# Nanobody edits against a DUF3240 domain protein

A tryptophan flanked by acidic and polar helix residues marks the site studied here, on a DUF3240 domain-containing protein from a Gammaproteobacteria bacterium. The binder was a 118-residue nanobody. Every structure and every statement about binding below came from computation, with no experimental measurement behind it.

Target sequence: MNDTEALVTLNVPPDLEEQIVDWLLAREDGTGFTSFPVYGHSTSHAGLSPTEQVTGRQRRQQFQIQIRADNVNAFIDNVRQSFGAAGIHYWVLPLTLGGHLAAPT

Starting nanobody: QVQLVETGGGLVQAGGSLRLSCATSGFDISKNSGGWYRQAPGKERELVASISSSGIKIYADSVKGRFTISRDNAKNTISLEMNSLKPDDTAVYYCNIFRPSTNKGNNWGQGTQVTVSS

Here is the predicted structure of the unmutated complex.
């Protein structure tokens, strides 16, 4: 079971993007990540600009990080210690398979 | 061992100014974000301001326009200039460097007390 991987998704306020990038790059395990802008949709208006309240959508930045499954809890704890109560939502998906495509043998 | 030392707190009248300094040792902060938090009695610790390695600054709404965060990588410091202080700014102020821990917990210093009298 220690060989399984998971995809951790962090959905963060856009203002926090650079701090999250700095934090992820400071990891010493060499794991990369990807990120992309998204719109969040919610019935709650907390933290929305006047424009966002009219449209009902909030800009967010989403990060995807591939982590060993047995390290996910420690990873989430480390994020919480640095960014707890900063409006980050997360979820974790198991990965069936992942890797770098090597040249054919 | 990473150490963080906050200085510059004190007692000040409303409308006054203070400059807080966070000296770090045992770690080069040039590639990390860092910030200032505060905790008032009976309240949770809250982020007041942060600055990224590239200089992108974030402020809590309650301090925008009054506080300025800065960094000096050559001195390994992060500073918070606080102007137009209000009694509601009274708290213990802590700095931190945002980095993944190889151990549990971030290193927090003892903090520096800021008290704003009316």
């Amino acid at each position: 079971m220690n060989d399984t991987e998971a995809l951790v998704t962090l959905n963060v306020p856009p203002d926090l993007e650079e701090q999250i990038v700095d934090w992820l790059l400071a990891r010493e395990d060499g794991t990369g990540f990807t990120s992309f802008p998204v719109y969040g949709h919610s019935t709650s208006h907390a933290g929305l600009s006047p424009t966002e309240q009219v449209t009902g959508r909030q800009r967010r930045q989403q990060f995807q990080i591939q982590i060993r499954a047995d390290n996910v809890n420690a990873f989430i704890d480390n994020v919480r210690q640095s960014f707890g109560a900063a409006g980050i939502h997360y979820w974790v998906l198991p990965l069936t398979l992942g890797g770098h495509l090597a040249a054919p043998t | 061992q990473v150490q963080l030392v906050e200085t510059g707190g004190g007692l000040v009248q409303a409308g006054g100014s203070l400059r807080l300094s966070c000296a770090t040792s045992g770690f080069d902060i040039s590639k990390n974000s860092g910030g200032w938090y505060r905790q008032a009695p009976g309240k949770e610790r809250e982020l007041v301001a942060s600055i990224s390695s590239s200089g992108i600054k974030i402020y809590a709404d309650s301090v925008k326009g009054r506080f300025t965060i800065s960094r000096d990588n050559a001195k390994n410091t992060i500073s918070l200039e606080m102007n137009s202080l209000k009694p509601d700014d009274t708290a213990v102020y802590y700095c931190n460097i945002f980095r993944p821990s190889t151990n549990k917990g971030n290193n927090w210093g003892q903090g520096t007390q800021v008290t704003v009298s009316s």

Numbering runs sequentially along each chain, without an antibody scheme. In the starting model, the nanobody's CDR1 and CDR2 met target D15, L16, E18, Q19 and D22. CDR3 lay against target Q19, W23, A26, R27, N78 and F83, and framework Y37 reached target S82. All edits were made in the nanobody. Each variant was built on and compared with the template, the best design up to that point.

## N32G+S33R

N32G+S33R, in CDR1, was predicted to diminish binding. Binder S33 had rested against target Q19 and hydrogen-bonded to target D22, while binder N32 only grazed target D22 and A26. The variant could not be placed reliably. Arginine may have been too long for the space despite its complementary charge, but glycine could also have loosened the loop.

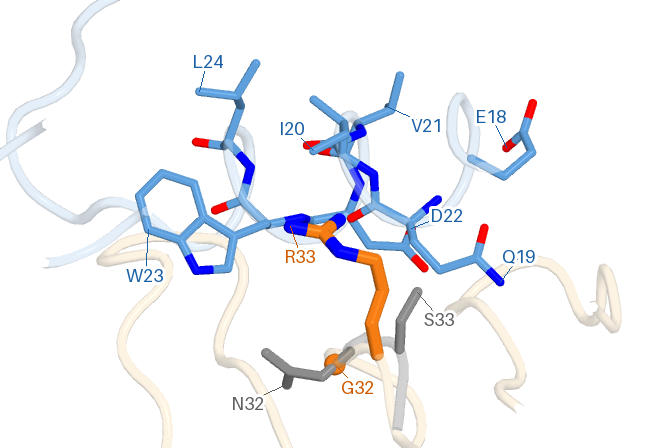
S33R+N32G laid onto the template's pose near target Q19, D22 and W23, with old side chains gray, new ones orange and target residues blue. In every panel, a dashed line is a polar contact in that particular model; the description keeps to bonds found in a majority of the models.

## S53R

With S53R in CDR2, predicted binding stayed about level. The serine had hydrogen-bonded to target D22 through both backbone and side chain. Arginine kept the backbone bond, lay against D22 and formed a salt bridge with it, apparently an even trade for the hydroxyl. The template was unchanged.

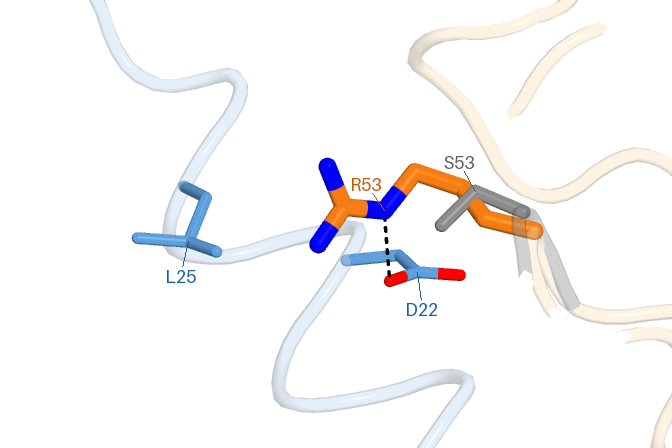
S53R beside target D22 and L25.

## S50L+I51N

The CDR2 pair S50L+I51N made little difference to predicted binding and was not kept. Leucine exchanged the serine's hydrogen bond to target Q19 for packing against Q19 and F83, while position 51 stayed marginal. Elsewhere, binder E44 gained a salt bridge to target R80, but binder P100 lost its contact with target W23 and R27. These and other shifts may have cancelled out.

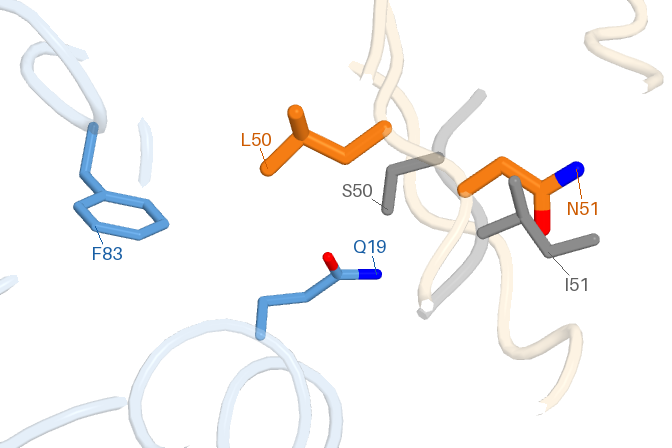
S50L+I51N with target Q19 and F83.

## S33H

On its own, S33H was predicted to diminish binding. It replaced the small hydroxyl group bonded to target D22 with an imidazole ring, and no dependable binding arrangement emerged. Histidine can also form hydrogen bonds, so the likelier problem was fitting its bulk against the target helix.

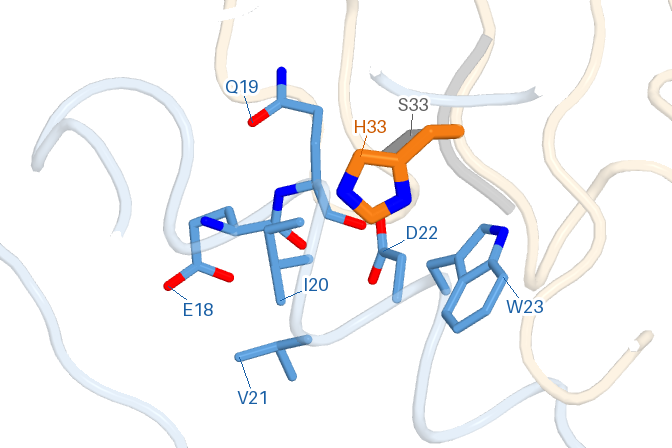
S33H laid onto the template's pose by target Q19, D22 and W23.

## S52E+S53L

Combining S52E+S53L was expected to diminish binding. Binder S52 had sat against target E18, and binder S53 had bonded to target D22. The variant's position on the target was uncertain. Glutamate would bring negative charge to an acidic patch, and leucine cannot make a side-chain hydrogen bond, so either edit could have been responsible.

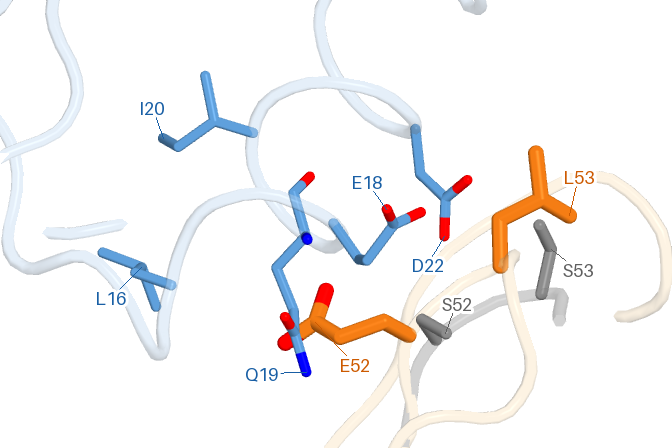
S52E+S53L laid onto the template's pose near target E18, Q19 and D22.

## N106H

N106H, in CDR3, was also predicted to diminish binding. The asparagine had only brushed target Q81 and S82, yet the histidine variant gave no trustworthy pose. Such faint contacts did not explain the result.

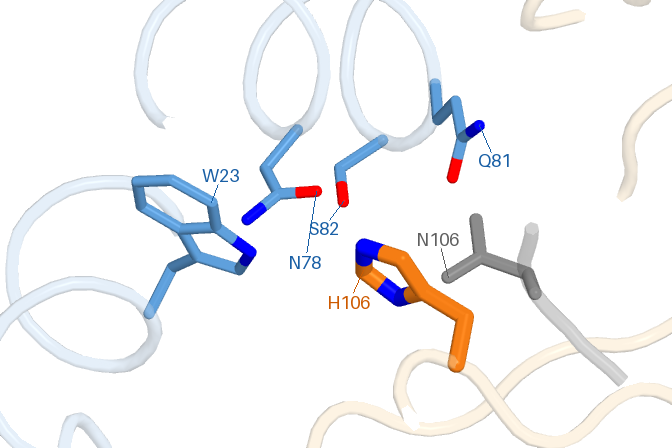
N106H near target W23, N78, Q81 and S82.

## S33F

The prediction for S33F was diminished binding. Phenylalanine removed the hydroxyl that bonded to target D22 and added a large nonpolar ring beside target Q19, and the complex could not be modelled with confidence. Together with the histidine result, this suggested that position 33 had little room for a ring, polar or not.

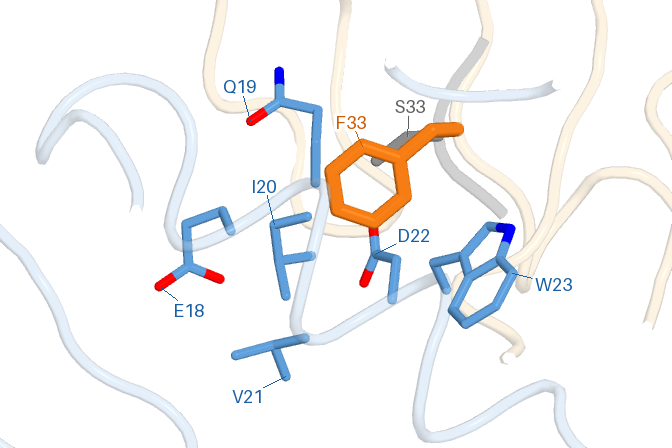
S33F laid onto the template's pose among target Q19, D22 and W23.

## S52N

S52N was predicted to diminish binding. The serine had fitted against target E18, whereas the asparagine variant had no reliable placement. Since asparagine is neutral and only modestly larger, position 52 may have been sensitive to size or shape even without added charge.

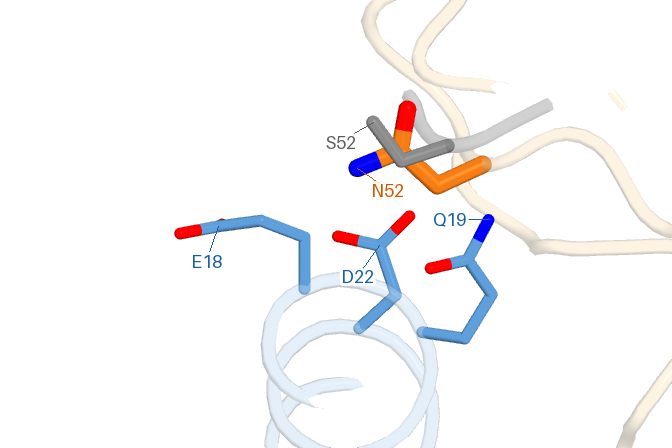
S52N with target E18, Q19 and D22.

## K57T+I58Y

K57T+I58Y, in CDR2, was predicted to boost binding. The lysine had made no steady target contact, and threonine lightly touched target D15 and Q19. Tyrosine kept the isoleucine's packing against target D15 and L16 but gave up Q19. Further away, binder Y37 and F98 both settled against target S82, hinting that the whole nanobody sat a little more snugly. Neither edit was tested alone, so the credit belonged to the pair, which became part of the template.

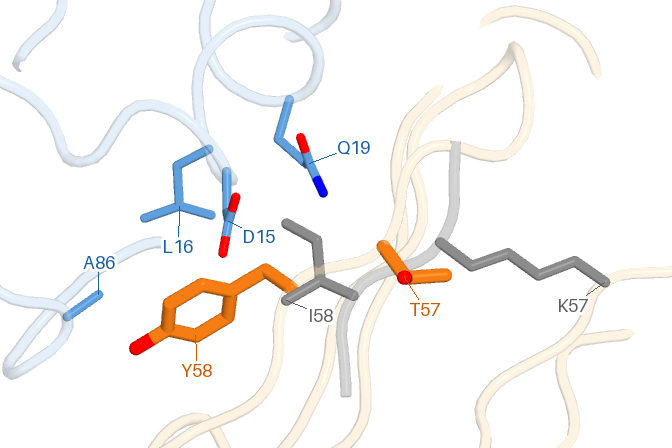
I58Y+K57T beside target D15, L16, Q19 and A86.

## S33H with K57T+I58Y

Repeated on the new template, S33H was predicted to diminish binding sharply. The serine again lay against target Q19 and bonded to target D22, and histidine again left the pose unresolved. The CDR2 edits had evidently not made this position more accommodating.

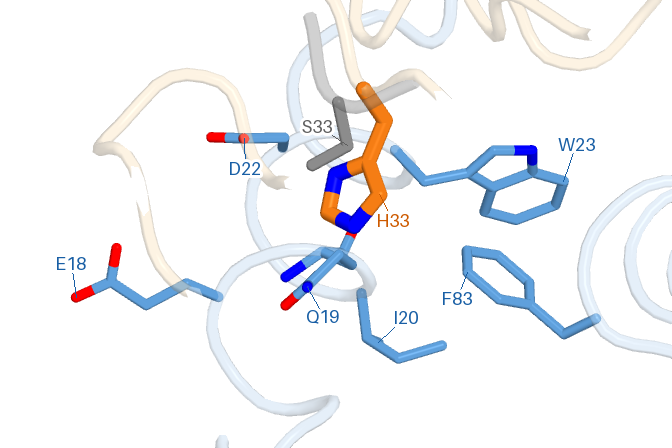
S33H laid onto the updated template's pose near target Q19, D22, W23 and F83.

## S53D

S53D was expected to diminish binding. Aspartate retained the backbone hydrogen bond to target D22 and lay against it, but lost the serine's side-chain bond and put a negative charge close to target E18 and D22. Repulsion was a more plausible cause than size, since the larger, positive arginine had been tolerated here.

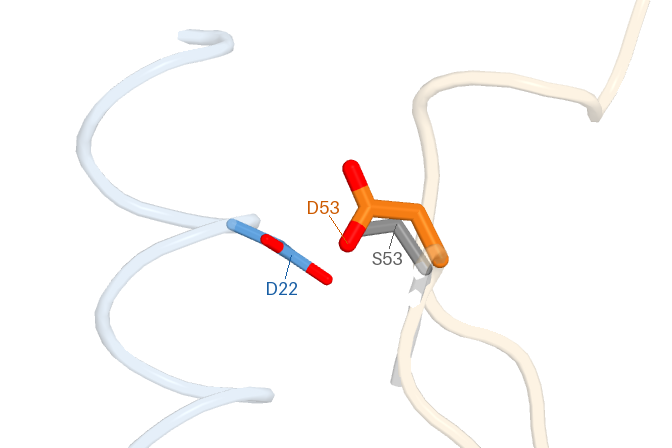
S53D next to target D22.

## I51T+S53T

Predicted binding was essentially unchanged by I51T+S53T. Threonine at 53 preserved the serine's backbone and side-chain bonds to target D22 and added some packing against it, while position 51 still only skimmed target Q19. Keeping the hydroxyl seemed to preserve the interaction, with no evident benefit from the extra methyl group. The pair was not carried forward.

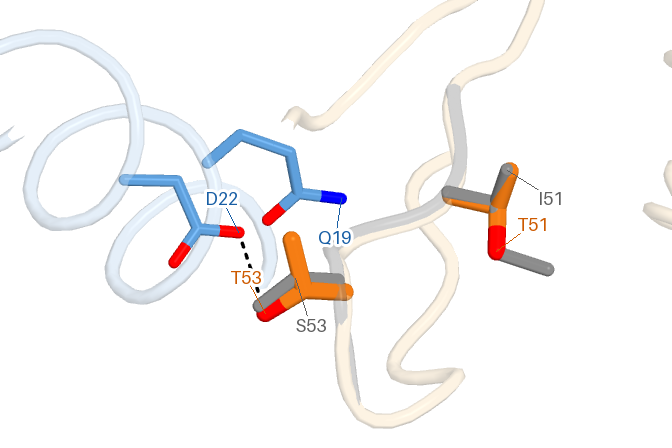
S53T+I51T with target Q19 and D22.

## I56S

For I56S, in CDR2, the model predicted a boost in binding. Isoleucine had leaned against target E18 and made a backbone hydrogen bond to target Q19. Serine kept both interactions and added a hydrogen bond to E18. A small polar side chain probably suited this charged surface better than a branched hydrocarbon, and the edit joined the template.

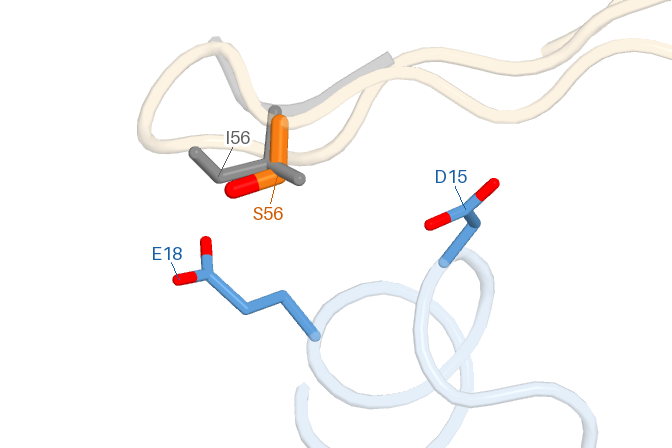
I56S near target D15 and E18.

## F98L

F98L, in CDR3, was predicted to boost binding further. Phenylalanine had contacted target Q19, S82 and F83, while leucine touched only Q19 and F83. Binder S52 and S56 also lost hydrogen bonds to target E18, so the contacts alone did not account for the gain. The smaller, more flexible hydrophobic side chain may simply have fitted better. F98L was carried forward.

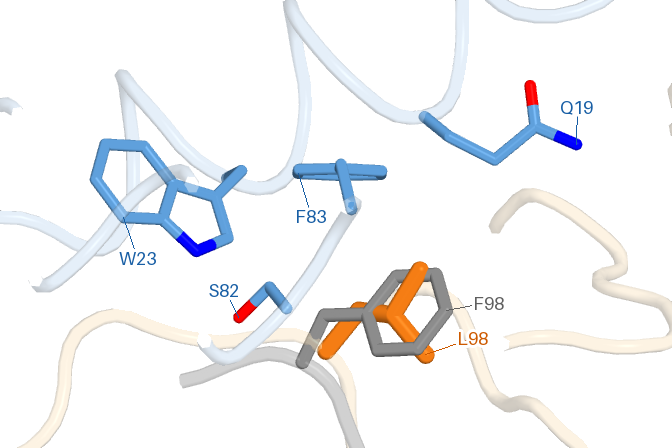
F98L among target Q19, W23, S82 and F83.

## S33Y+T57Y

S33Y+T57Y was predicted to diminish binding substantially. Tyrosine at 33 lay against target D22 but lost the serine's hydrogen bonds to it and its contact with target Q19. Binder S50 also lost its backbone bond to Q19, while binder K64 gained a salt bridge to target D15. Position 57 remained peripheral. The earlier single edits made position 33 the likelier cause, though this variant did not separate the two.

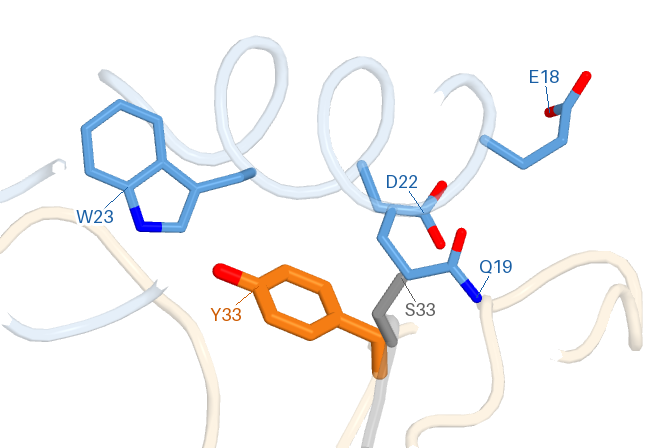
S33Y by target E18, Q19, D22 and W23.

## Y58N

Y58N left predicted binding about where it was. Tyrosine had covered target D15, L16 and A86. Asparagine kept D15 and L16, dropped A86 and formed a hydrogen bond to D15, while binder L98 lost touch with target Q19. The polar bond may have offset the lost packing, and an aromatic ring seemed optional here. The template kept Y58.

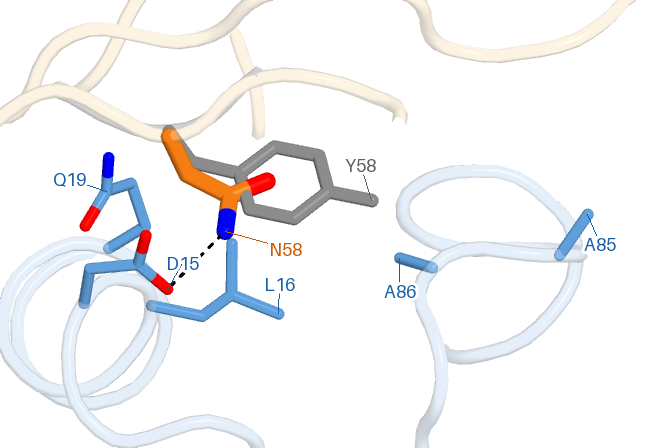
Y58N with target D15, L16, Q19 and A86.

## S101K

S101K, in CDR3, had no clear effect on predicted binding and was not adopted. Lysine lost the serine's side-chain hydrogen bond to target N78 but kept the backbone one. This suggested that the loop's main chain mattered more here than the hydroxyl.

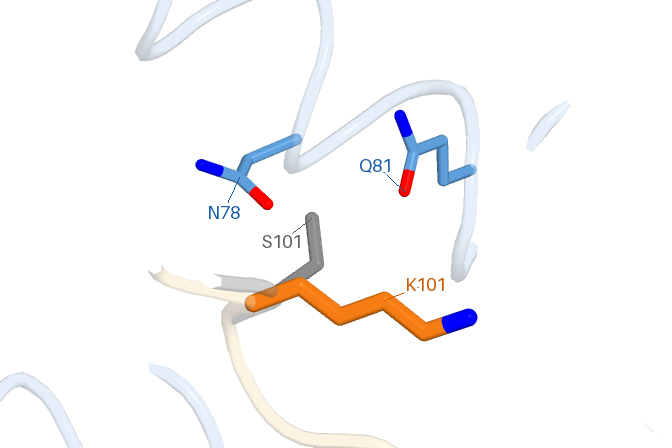
S101K beside target N78 and Q81.

## The resulting design

The best design carried I56S+K57T+I58Y+F98L. It was predicted to bind far better than the starting nanobody, and its interface was modelled with confidence.

Final nanobody: QVQLVETGGGLVQAGGSLRLSCATSGFDISKNSGGWYRQAPGKERELVASISSSGSTYYADSVKGRFTISRDNAKNTISLEMNSLKPDDTAVYYCNILRPSTNKGNNWGQGTQVTVSS

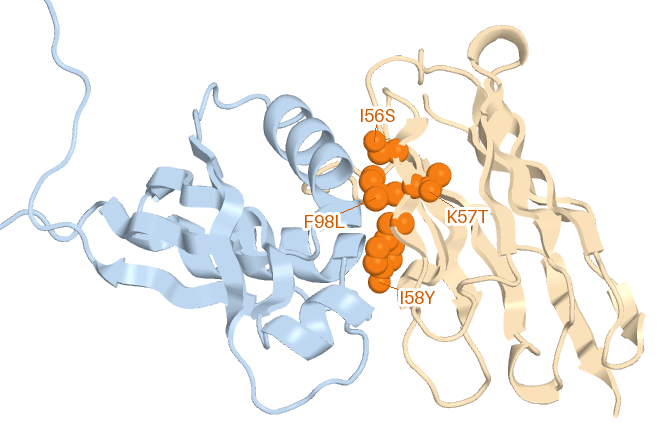
The final complex, with the target pale blue, the binder pale orange and side chains that differ from the start as orange spheres.

## What this target wants from a binder

The predictions favored small, neutral, polar side chains facing target E18, Q19 and D22. Binder S33 and S53 bonded to D22, S50 bonded to Q19, and S52 and S56 sat against E18. Serine was preferred at 33 and 52, and did better than isoleucine at 56. Position 53 was more permissive, accepting arginine or, alongside I51T, threonine.

Hydrophobic contact was favored beside this polar core. Leucine did better than phenylalanine at binder position 98, against target Q19 and F83. Binder Y58, gained together with T57, covered target D15, L16 and A86, although asparagine served about equally. Binder P100 lay against target W23, A26 and R27, while binder Y37 and R99 bonded to target S82, and binder S101 to target N78. Of these last four, only position 101 was varied, and it tolerated lysine.

The predictions argued against bulky side chains at binder position 33, enlarging position 52, negative charge at 53 near the target's acidic residues, and histidine at 106. An added salt bridge or extra packing did not by itself signal better predicted binding.